The target is the putative metal-dependent hydrolase C176_11464 from Bacillales.

Target sequence: MMNERFPIGEFVCTEHISTEEIKSWENEIRTLPIRLKDVVNHLTDEALENTYREGSWTIRQIVHHIADSHMNAYIRFKLALTEETPTIKPYSEDKWAELPDSKLPIATSLKIIESLHERWIYLIENLTDEQLKRTFIHPDSGAVSLEKNIGIYAWHGNHHLAHIKNALK

Starting binder, an antibody Fv (VH, then VL): VH: QVQLQQPGAELVKPGASVKLSCKASGYTFTSKAFNWVKQRPGQGLEWIGNIDRYEDIINYNEKFKRKATLTVDTSSSTAYMQLSSLTSDDSAVYYCVRLDVVNPDENYWGQGTLVTVSA VL: DIVMTQAAPSVSVTPGESVSISCRSSKSLVLGNGLIFLYWFLQRPGQSPQLLIYRASNRASGVPDRFSGSGSGTAFTLRISRVEAEDVGVYYCLQLLDYPRTFGAGTKLELK

All structures and all changes in binding given here are computed predictions; none has been measured.

## Variant 1

Residues are numbered sequentially along each chain; H: and L: mark the binder's heavy and light chains, and residues without a prefix belong to the target. This variant combines H:Tyr54→Ser in CDR-H2 with H:Asp100→Ser in CDR-H3. In the baseline, H:Tyr54 packs against Phe136, His138, Val144, Ile152 and Tyr153 and hydrogen-bonds to Asn149, while H:Asp100 rests on Pro139. With both replacements installed, the binder is predicted to prove far inferior, and the baseline stands. The model finds no dependable placement for either serine, so the contacts cannot show which replacement does the harm.

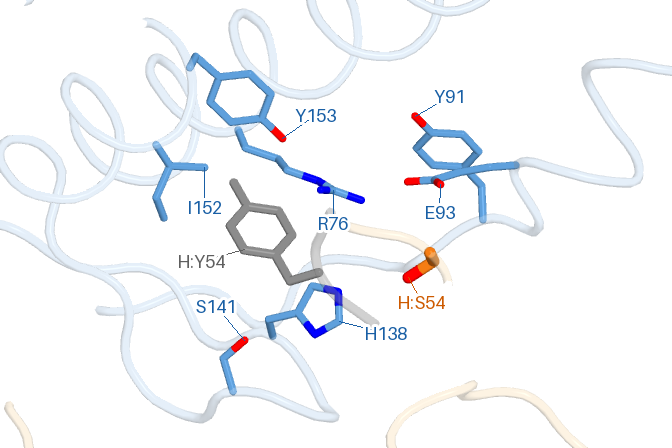
H:Tyr54→Ser, laid onto the earlier design's pose, with the old side chain in gray, the new one in orange and target residues Arg76, Tyr91, Glu93, His138, Ser141, Ile152 and Tyr153 in blue. The close-ups each come from a single predicted structure, whose polar contacts are dashed; only those that persist from model to model count as bonds in the text.

## Variant 2

Two CDR-H2 replacements are made, H:Arg53→Tyr and H:Asp56→Thr. H:Arg53 lies near Arg5, a like charge. H:Asp56 forms a salt bridge with that same arginine, though it also sits near the acidic Glu93. Together, H:Arg53→Tyr and H:Asp56→Thr probably impair binding severely, so the baseline is kept. Neither new side chain is placed reliably. Threonine carries no charge to pair with Arg5, which may account for part of the predicted loss.

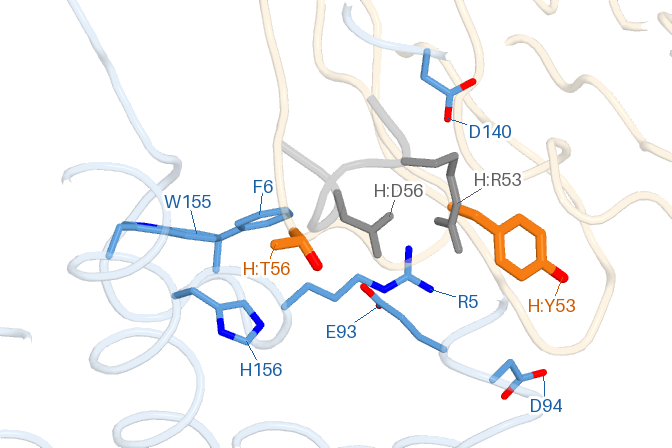
H:Arg53→Tyr and H:Asp56→Thr, with target residues Arg5, Phe6, Glu93, Asp94, Asp140, Trp155 and His156.

## Variant 3

CDR-H2 changes again, through H:Asp52→Ile and H:Asp56→Glu. H:Asp52 packs on Asp140 and Ser141 and hydrogen-bonds to Ser141, but its charge lies close to that of Asp140. H:Asp56 has the contacts described above. The binder with H:Asp52→Ile and H:Asp56→Glu should, by prediction, bind the target more avidly than the running best, and it becomes the new baseline. H:Ile52 still packs on Asp140 and Ser141, and H:Glu56 keeps the salt bridge with Arg5. Relief of the repulsion at Asp140 is a likely contributor, although the two replacements are not tested apart.

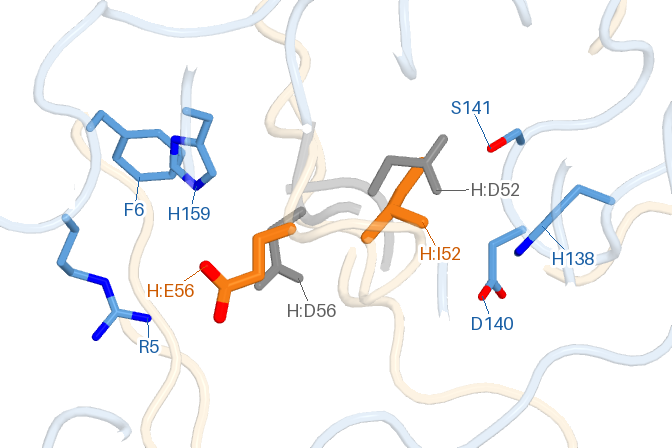
H:Asp52→Ile and H:Asp56→Glu, with target residues Arg5, Phe6, His138, Asp140, Ser141 and His159.

## Variant 4

This variant pairs H:Ser31→Arg in CDR-H1 with L:Leu31→Asp in CDR-L1. H:Ser31 makes only marginal contact with Asp140, whereas L:Leu31 packs on Thr85 and Ala143. With these two replacements installed, the binder is predicted to prove much inferior, and the baseline is unchanged. No trustworthy position emerges for either new residue. An aspartate is poorly suited to the nonpolar contact that leucine makes with Ala143, but the arginine may matter as well.

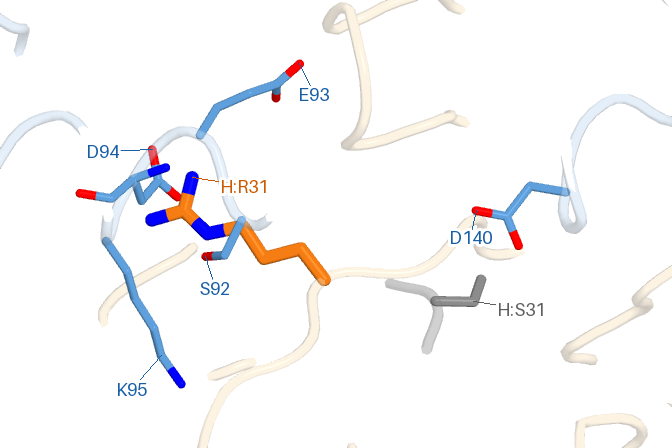
H:Ser31→Arg, laid onto the earlier design's pose, with target residues Ser92, Glu93, Asp94, Lys95 and Asp140.

## Variant 5

H:Glu56→Asp is combined with L:Leu31→Trp. H:Glu56 holds a salt bridge with Arg5, and L:Leu31 packs on Thr85 and Ala143. H:Glu56→Asp and L:Leu31→Trp together probably impair binding, so the baseline remains. In the model, H:Asp56 retains the salt bridge and adds a hydrogen bond to His159. L:Trp31 packs on Thr135 and Ala143 and hydrogen-bonds to Thr135, but gives up Thr85. On paper the contacts look no poorer, so they do not explain the predicted loss.

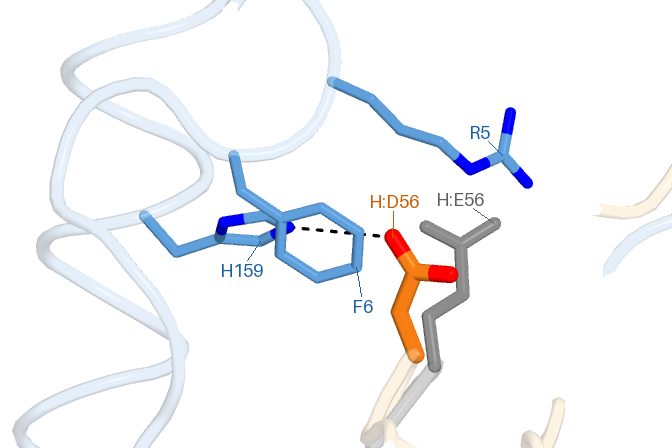
H:Glu56→Asp, with target residues Arg5, Phe6 and His159.

## Variant 6

H:Tyr54→Ser returns, now on the current baseline and alongside H:Ile57→Leu, also in CDR-H2. H:Tyr54 here packs on His138 and Tyr153 and hydrogen-bonds to Asn149; H:Ile57 packs on Ile152. The binder with H:Tyr54→Ser and H:Ile57→Leu should, by prediction, bind the target more avidly than the running best, and it is carried forward as the baseline. H:Ser54 has no lasting contact with the target and H:Leu57 only grazes Ser141, while the unchanged H:Glu56 gains a hydrogen bond to His65. That gain may help, but the contacts leave the improvement largely unexplained.

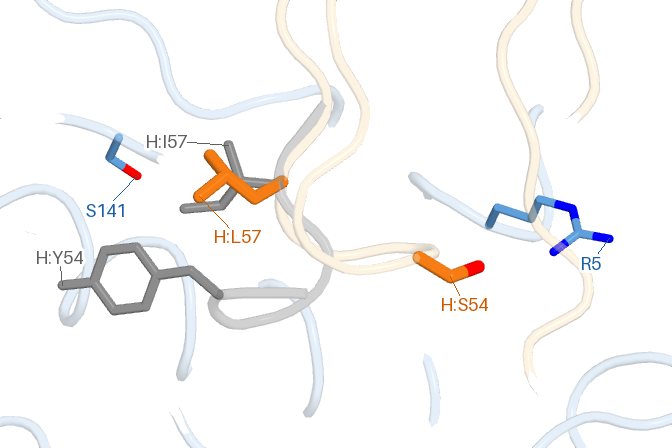
H:Tyr54→Ser and H:Ile57→Leu, with the old binder laid onto the new pose and target residues Arg5 and Ser141.

## Variant 7

The replacements are H:Glu55→Gln in CDR-H2 and L:Tyr99→His in CDR-L3. H:Glu55 forms salt bridges with the target's Arg5 and Arg53, packs on Arg5, and hydrogen-bonds to Tyr52 and, through its backbone, to His159. L:Tyr99 lies at the edge of Asp140 and Ser141. With both installed, the binder is predicted to prove inferior, and the baseline holds. H:Gln55 turns to His138 and Ser141, packing on the first and hydrogen-bonding to the second, while L:His99 packs on Ser141. Neutral glutamine cannot form the salt bridges to the two arginines, a plausible reason for the decline.

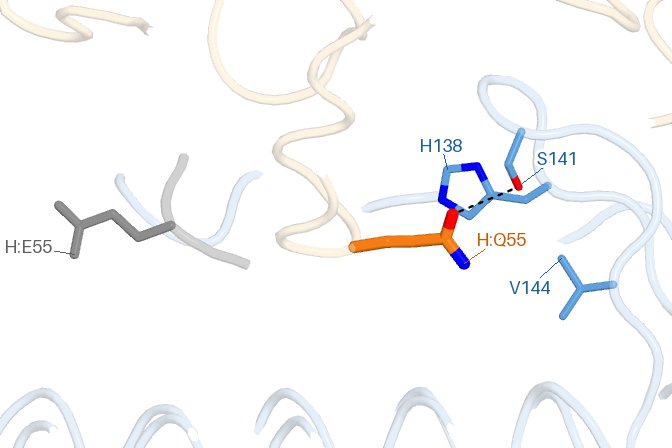
H:Glu55→Gln, with the old binder laid onto the new pose and target residues His138, Ser141 and Val144.

## Variant 8

H:Phe29→Ser in CDR-H1 joins H:Glu56→Asp. H:Phe29 has no stable contact with the target. H:Glu56 now hydrogen-bonds to His65, His156 and His160, packs on the latter two, and lies near Glu93. In the prediction, H:Phe29→Ser and H:Glu56→Asp together probably make little or no difference to binding, and the baseline is retained. H:Ser29 is equally idle. H:Asp56 exchanges the histidines for a salt bridge with Arg5 and a hydrogen bond to His159. An acid is kept and one set of polar partners replaces another, which may be why little changes.

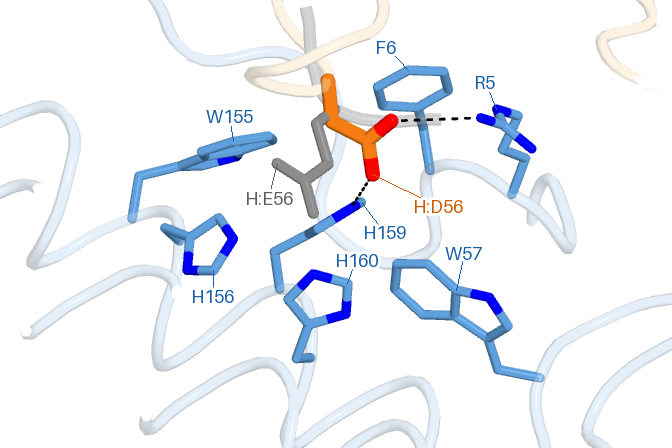
H:Glu56→Asp, with target residues Arg5, Phe6, Trp57, Trp155, His156, His159 and His160.

## Variant 9

H:Ala33→Val in CDR-H1 is combined with H:Arg53→Pro in CDR-H2. H:Ala33 packs on Asp140; H:Arg53 packs on Glu93 and forms a salt bridge with it. The binder with H:Ala33→Val and H:Arg53→Pro should, by prediction, bind the target far less avidly than the running best, which stays in place. H:Val33 still packs on Asp140, but H:Pro53 scarcely reaches Glu93. On the light chain, L:Leu35 loses its packing on Ile137 and L:Arg101 its hydrogen bond to the backbone of Asp140. Proline has no positive charge to offer Glu93, a likely part of the cost.

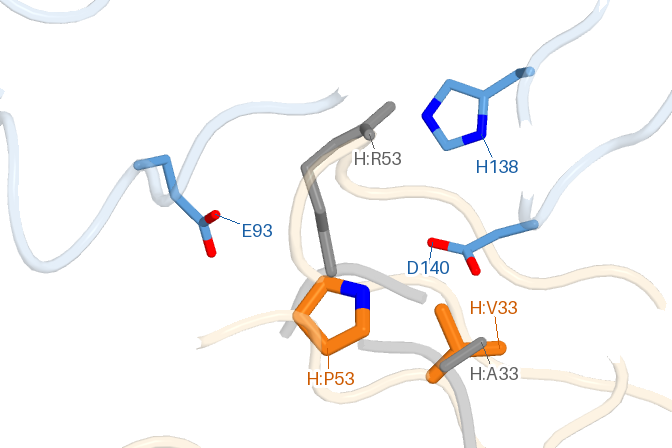
H:Ala33→Val and H:Arg53→Pro, with target residues Glu93, His138 and Asp140.

## Variant 10

H:Phe29→Ser appears again, this time with H:Asp100→Pro in CDR-H3. H:Phe29 is still without a target contact, and H:Asp100 packs on Pro139. With the pair installed, the binder is predicted to prove roughly equivalent, and the baseline does not change. H:Pro100 makes no stable contact, but H:Val102 now packs on Pro139, and L:Tyr99 packs on Ser141 and hydrogen-bonds to its backbone. Against this, H:Val101 loses its backbone pairing with Pro139. These gains and losses may roughly cancel.

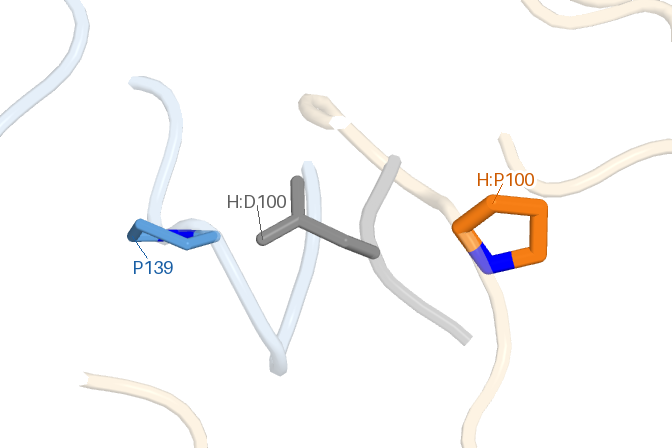
H:Asp100→Pro, with target residue Pro139.

## Variant 11

Two hydrophobic residues are exchanged, H:Phe29→Ile and L:Leu35→Ile, the latter in CDR-L1. H:Phe29 touches nothing on the target, and L:Leu35 packs on Ile137. H:Phe29→Ile and L:Leu35→Ile together probably make next to no difference to predicted binding, so the baseline stays. H:Ile29 remains without a contact, and L:Ile35 packs on Thr85 instead of Ile137. Leucine and isoleucine are alike in size and polarity, which fits the small effect.

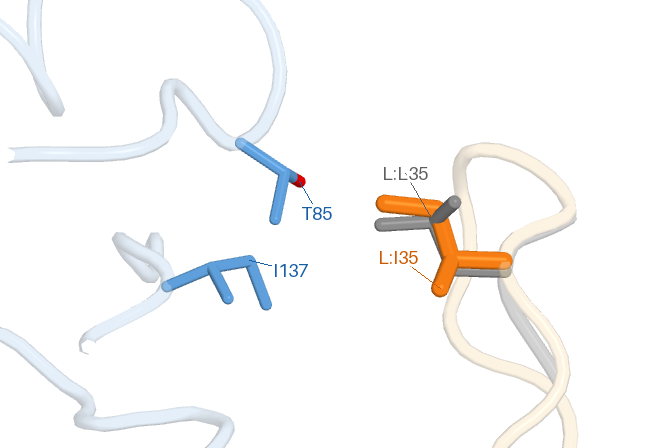
L:Leu35→Ile, with target residues Thr85 and Ile137.

## Variant 12

H:Lys32→Arg in CDR-H1 accompanies H:Leu57→Val in CDR-H2. H:Lys32 has a glancing contact with Asp140, and H:Leu57 a similarly slight one with Ser141. The binder with H:Lys32→Arg and H:Leu57→Val should, by prediction, bind the target less avidly than the running best, and the baseline is kept. H:Arg32 actually gains a salt bridge with Asp140 and packs on it and on Pro90, while H:Val57 loses touch with the target. The added salt bridge makes the decline hard to explain from contacts alone.

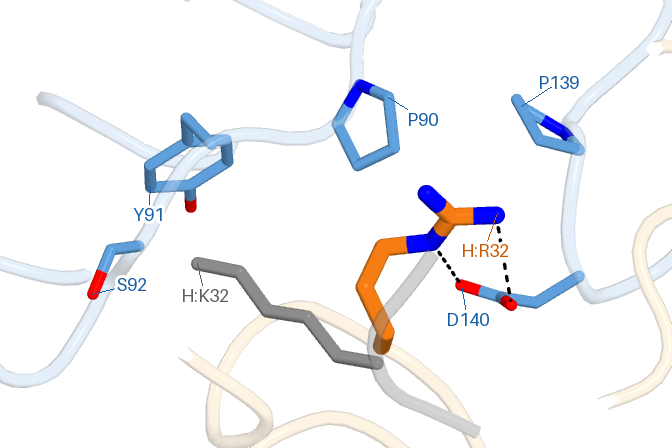
H:Lys32→Arg, with target residues Pro90, Tyr91, Ser92, Pro139 and Asp140.

## Variant 13

Positions 33 and 53 are changed together again, by H:Ala33→Gly and H:Arg53→Lys. H:Ala33 packs on Asp140, and H:Arg53 packs on Glu93 and forms a salt bridge with it. With H:Ala33→Gly and H:Arg53→Lys installed, the binder is predicted to prove superior, and it becomes the baseline. H:Gly33 makes a backbone hydrogen bond to Asp140, and H:Lys53 forms salt bridges with both Glu93 and Asp94. A positive charge facing two acids is a sensible partial explanation, though the share of each replacement is unknown.

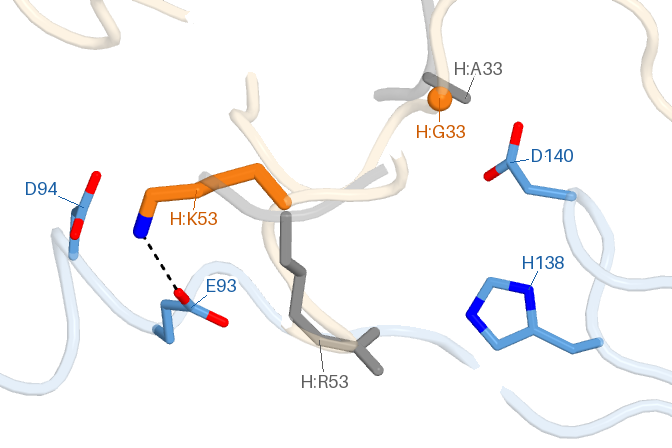
H:Ala33→Gly and H:Arg53→Lys, with target residues Glu93, Asp94, His138 and Asp140.

## Variant 14

Two larger aromatic residues enter CDR-L1, through L:Leu31→Phe and L:Asn33→Trp. L:Leu31 packs on Thr85, and L:Asn33 on Glu84 and Thr85. L:Leu31→Phe and L:Asn33→Trp together probably impair binding, and the baseline stands. L:Phe31 reaches Thr85, Thr135 and Ala143, while L:Trp33 packs on and hydrogen-bonds to Glu84 but leaves Thr85. The contacts are not visibly weaker, so the reason for the predicted loss remains open.

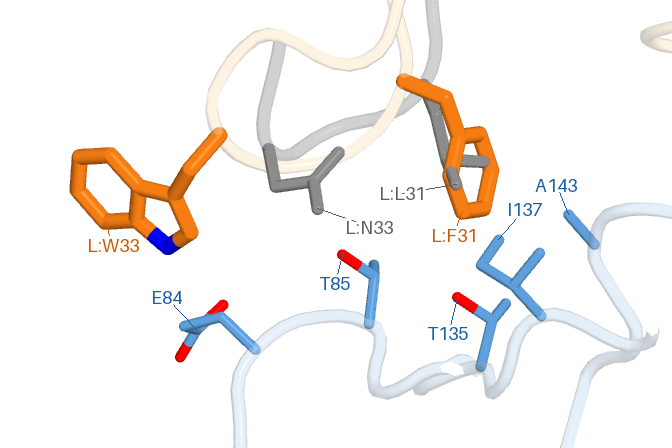
L:Leu31→Phe and L:Asn33→Trp, with target residues Glu84, Thr85, Thr135, Ile137 and Ala143.

## Variant 15

Side chains are trimmed in both chains, by H:Ile58→Val in CDR-H2 and L:Leu31→Gly in CDR-L1. H:Ile58 packs on Phe6 and Glu10, and L:Leu31 on Thr85. The binder with H:Ile58→Val and L:Leu31→Gly should, by prediction, bind the target less avidly than the running best, which is retained. H:Val58 keeps both of its neighbors, but L:Gly31 has no stable contact, and L:Asp98 now lies near Glu15, a like charge. The missing leucine side chain is one likely factor.

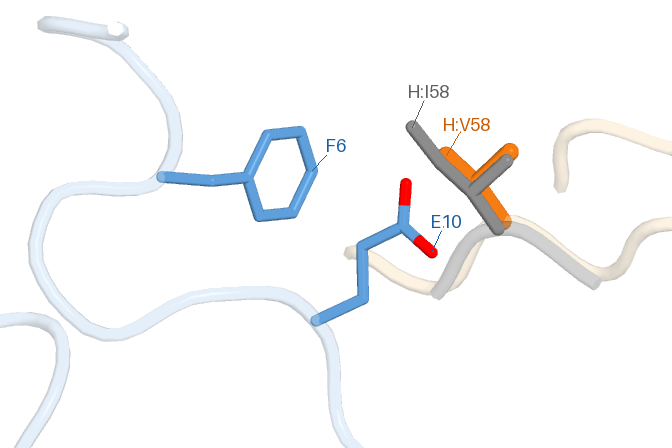
H:Ile58→Val, with target residues Phe6 and Glu10.

## Variant 16

H:Glu56→Asp is paired with H:Leu57→Val. H:Glu56 hydrogen-bonds to His65, His156 and His160 and packs on Glu93 and His160; H:Leu57 now packs on Ile152. With both installed, the binder is predicted to prove far inferior, and the baseline is unchanged. H:Asp56 keeps its hydrogen bonds to His156 and His160 but loses His65, and H:Val57 has no lasting contact. Both new side chains are shorter, which may be why these contacts disappear.

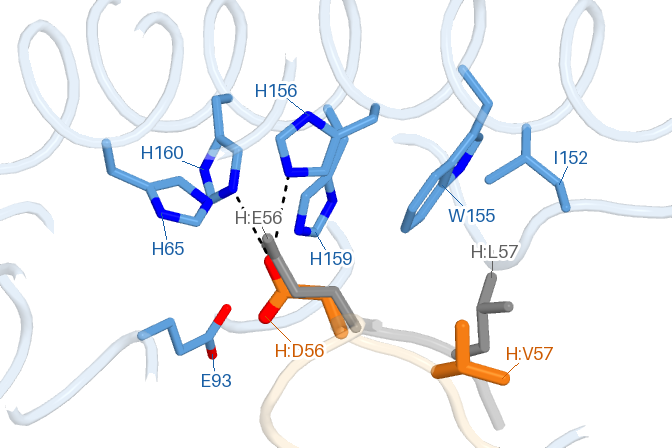
H:Glu56→Asp and H:Leu57→Val, with target residues His65, Glu93, Ile152, Trp155, His156, His159 and His160.

## Variant 17

Both replacements lie in CDR-H1: H:Phe29→Glu and H:Gly33→Tyr. H:Phe29 has no target contact, and H:Gly33 makes its backbone hydrogen bond to Asp140. H:Phe29→Glu and H:Gly33→Tyr together probably impair binding severely, so the baseline stays. H:Glu29 only skims Lys95. H:Tyr33 packs on Asp140 without the former hydrogen bond, L:Arg101 loses its own bond to the Asp140 backbone, and H:Asp100 comes close to Asp140, a like charge. The bulk of tyrosine probably disturbs this crowded spot.

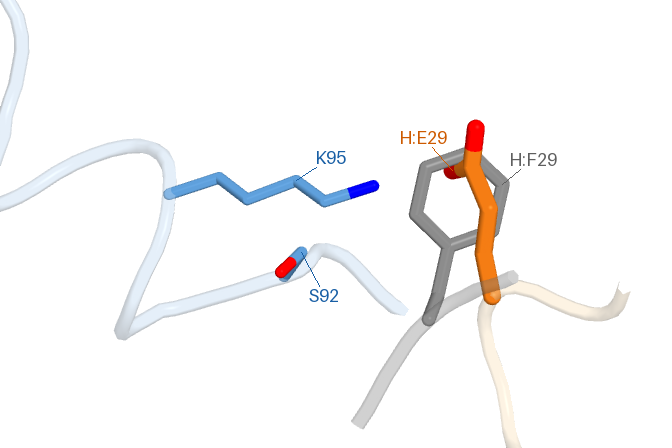
H:Phe29→Glu, with target residues Ser92 and Lys95.

## Final design

The best design overall is variant 13, predicted to bind far better than the start. It carries H:Ala33→Gly, H:Asp52→Ile, H:Arg53→Lys, H:Tyr54→Ser, H:Asp56→Glu and H:Ile57→Leu.

Final binder (VH, then VL): VH: QVQLQQPGAELVKPGASVKLSCKASGYTFTSKGFNWVKQRPGQGLEWIGNIIKSEELINYNEKFKRKATLTVDTSSSTAYMQLSSLTSDDSAVYYCVRLDVVNPDENYWGQGTLVTVSA VL: DIVMTQAAPSVSVTPGESVSISCRSSKSLVLGNGLIFLYWFLQRPGQSPQLLIYRASNRASGVPDRFSGSGSGTAFTLRISRVEAEDVGVYYCLQLLDYPRTFGAGTKLELK

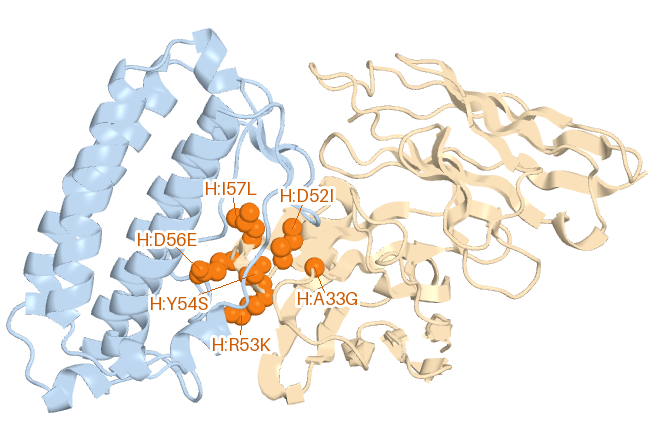
The whole final complex, with the target in pale blue, the binder in pale orange and the side chains that differ from the start as orange spheres.

## What this target wants from a binder

The predictions favor a CDR-H2 matched to the target's charges. Position H:53 needs a positive side chain, best as lysine, facing Glu93 and Asp94; tyrosine and proline occur only in much weaker pairs. H:55 favors glutamate, which can pair with arginines, over neutral glutamine. H:56 favors glutamate among the histidines; aspartate ranges from neutral to strongly unfavorable depending on its partner and background. H:57 favors leucine, which packs on Ile152, over valine. H:54 can be a small serine.

Around Asp140, the predictions favor glycine at H:33 and an uncharged isoleucine at H:52, with H:Arg98 supplying a salt bridge and L:Arg101 a hydrogen bond to the backbone. Added acids and bulk are best avoided here. In CDR-L1, leucine at L:31 is preferred: aspartate, tryptophan, phenylalanine and glycine all appear in weaker variants. H:29 touches nothing and tolerates serine or isoleucine, and L:35 accepts isoleucine.

Every variant changes two positions at once, so each of these preferences is an inference, not an isolated effect.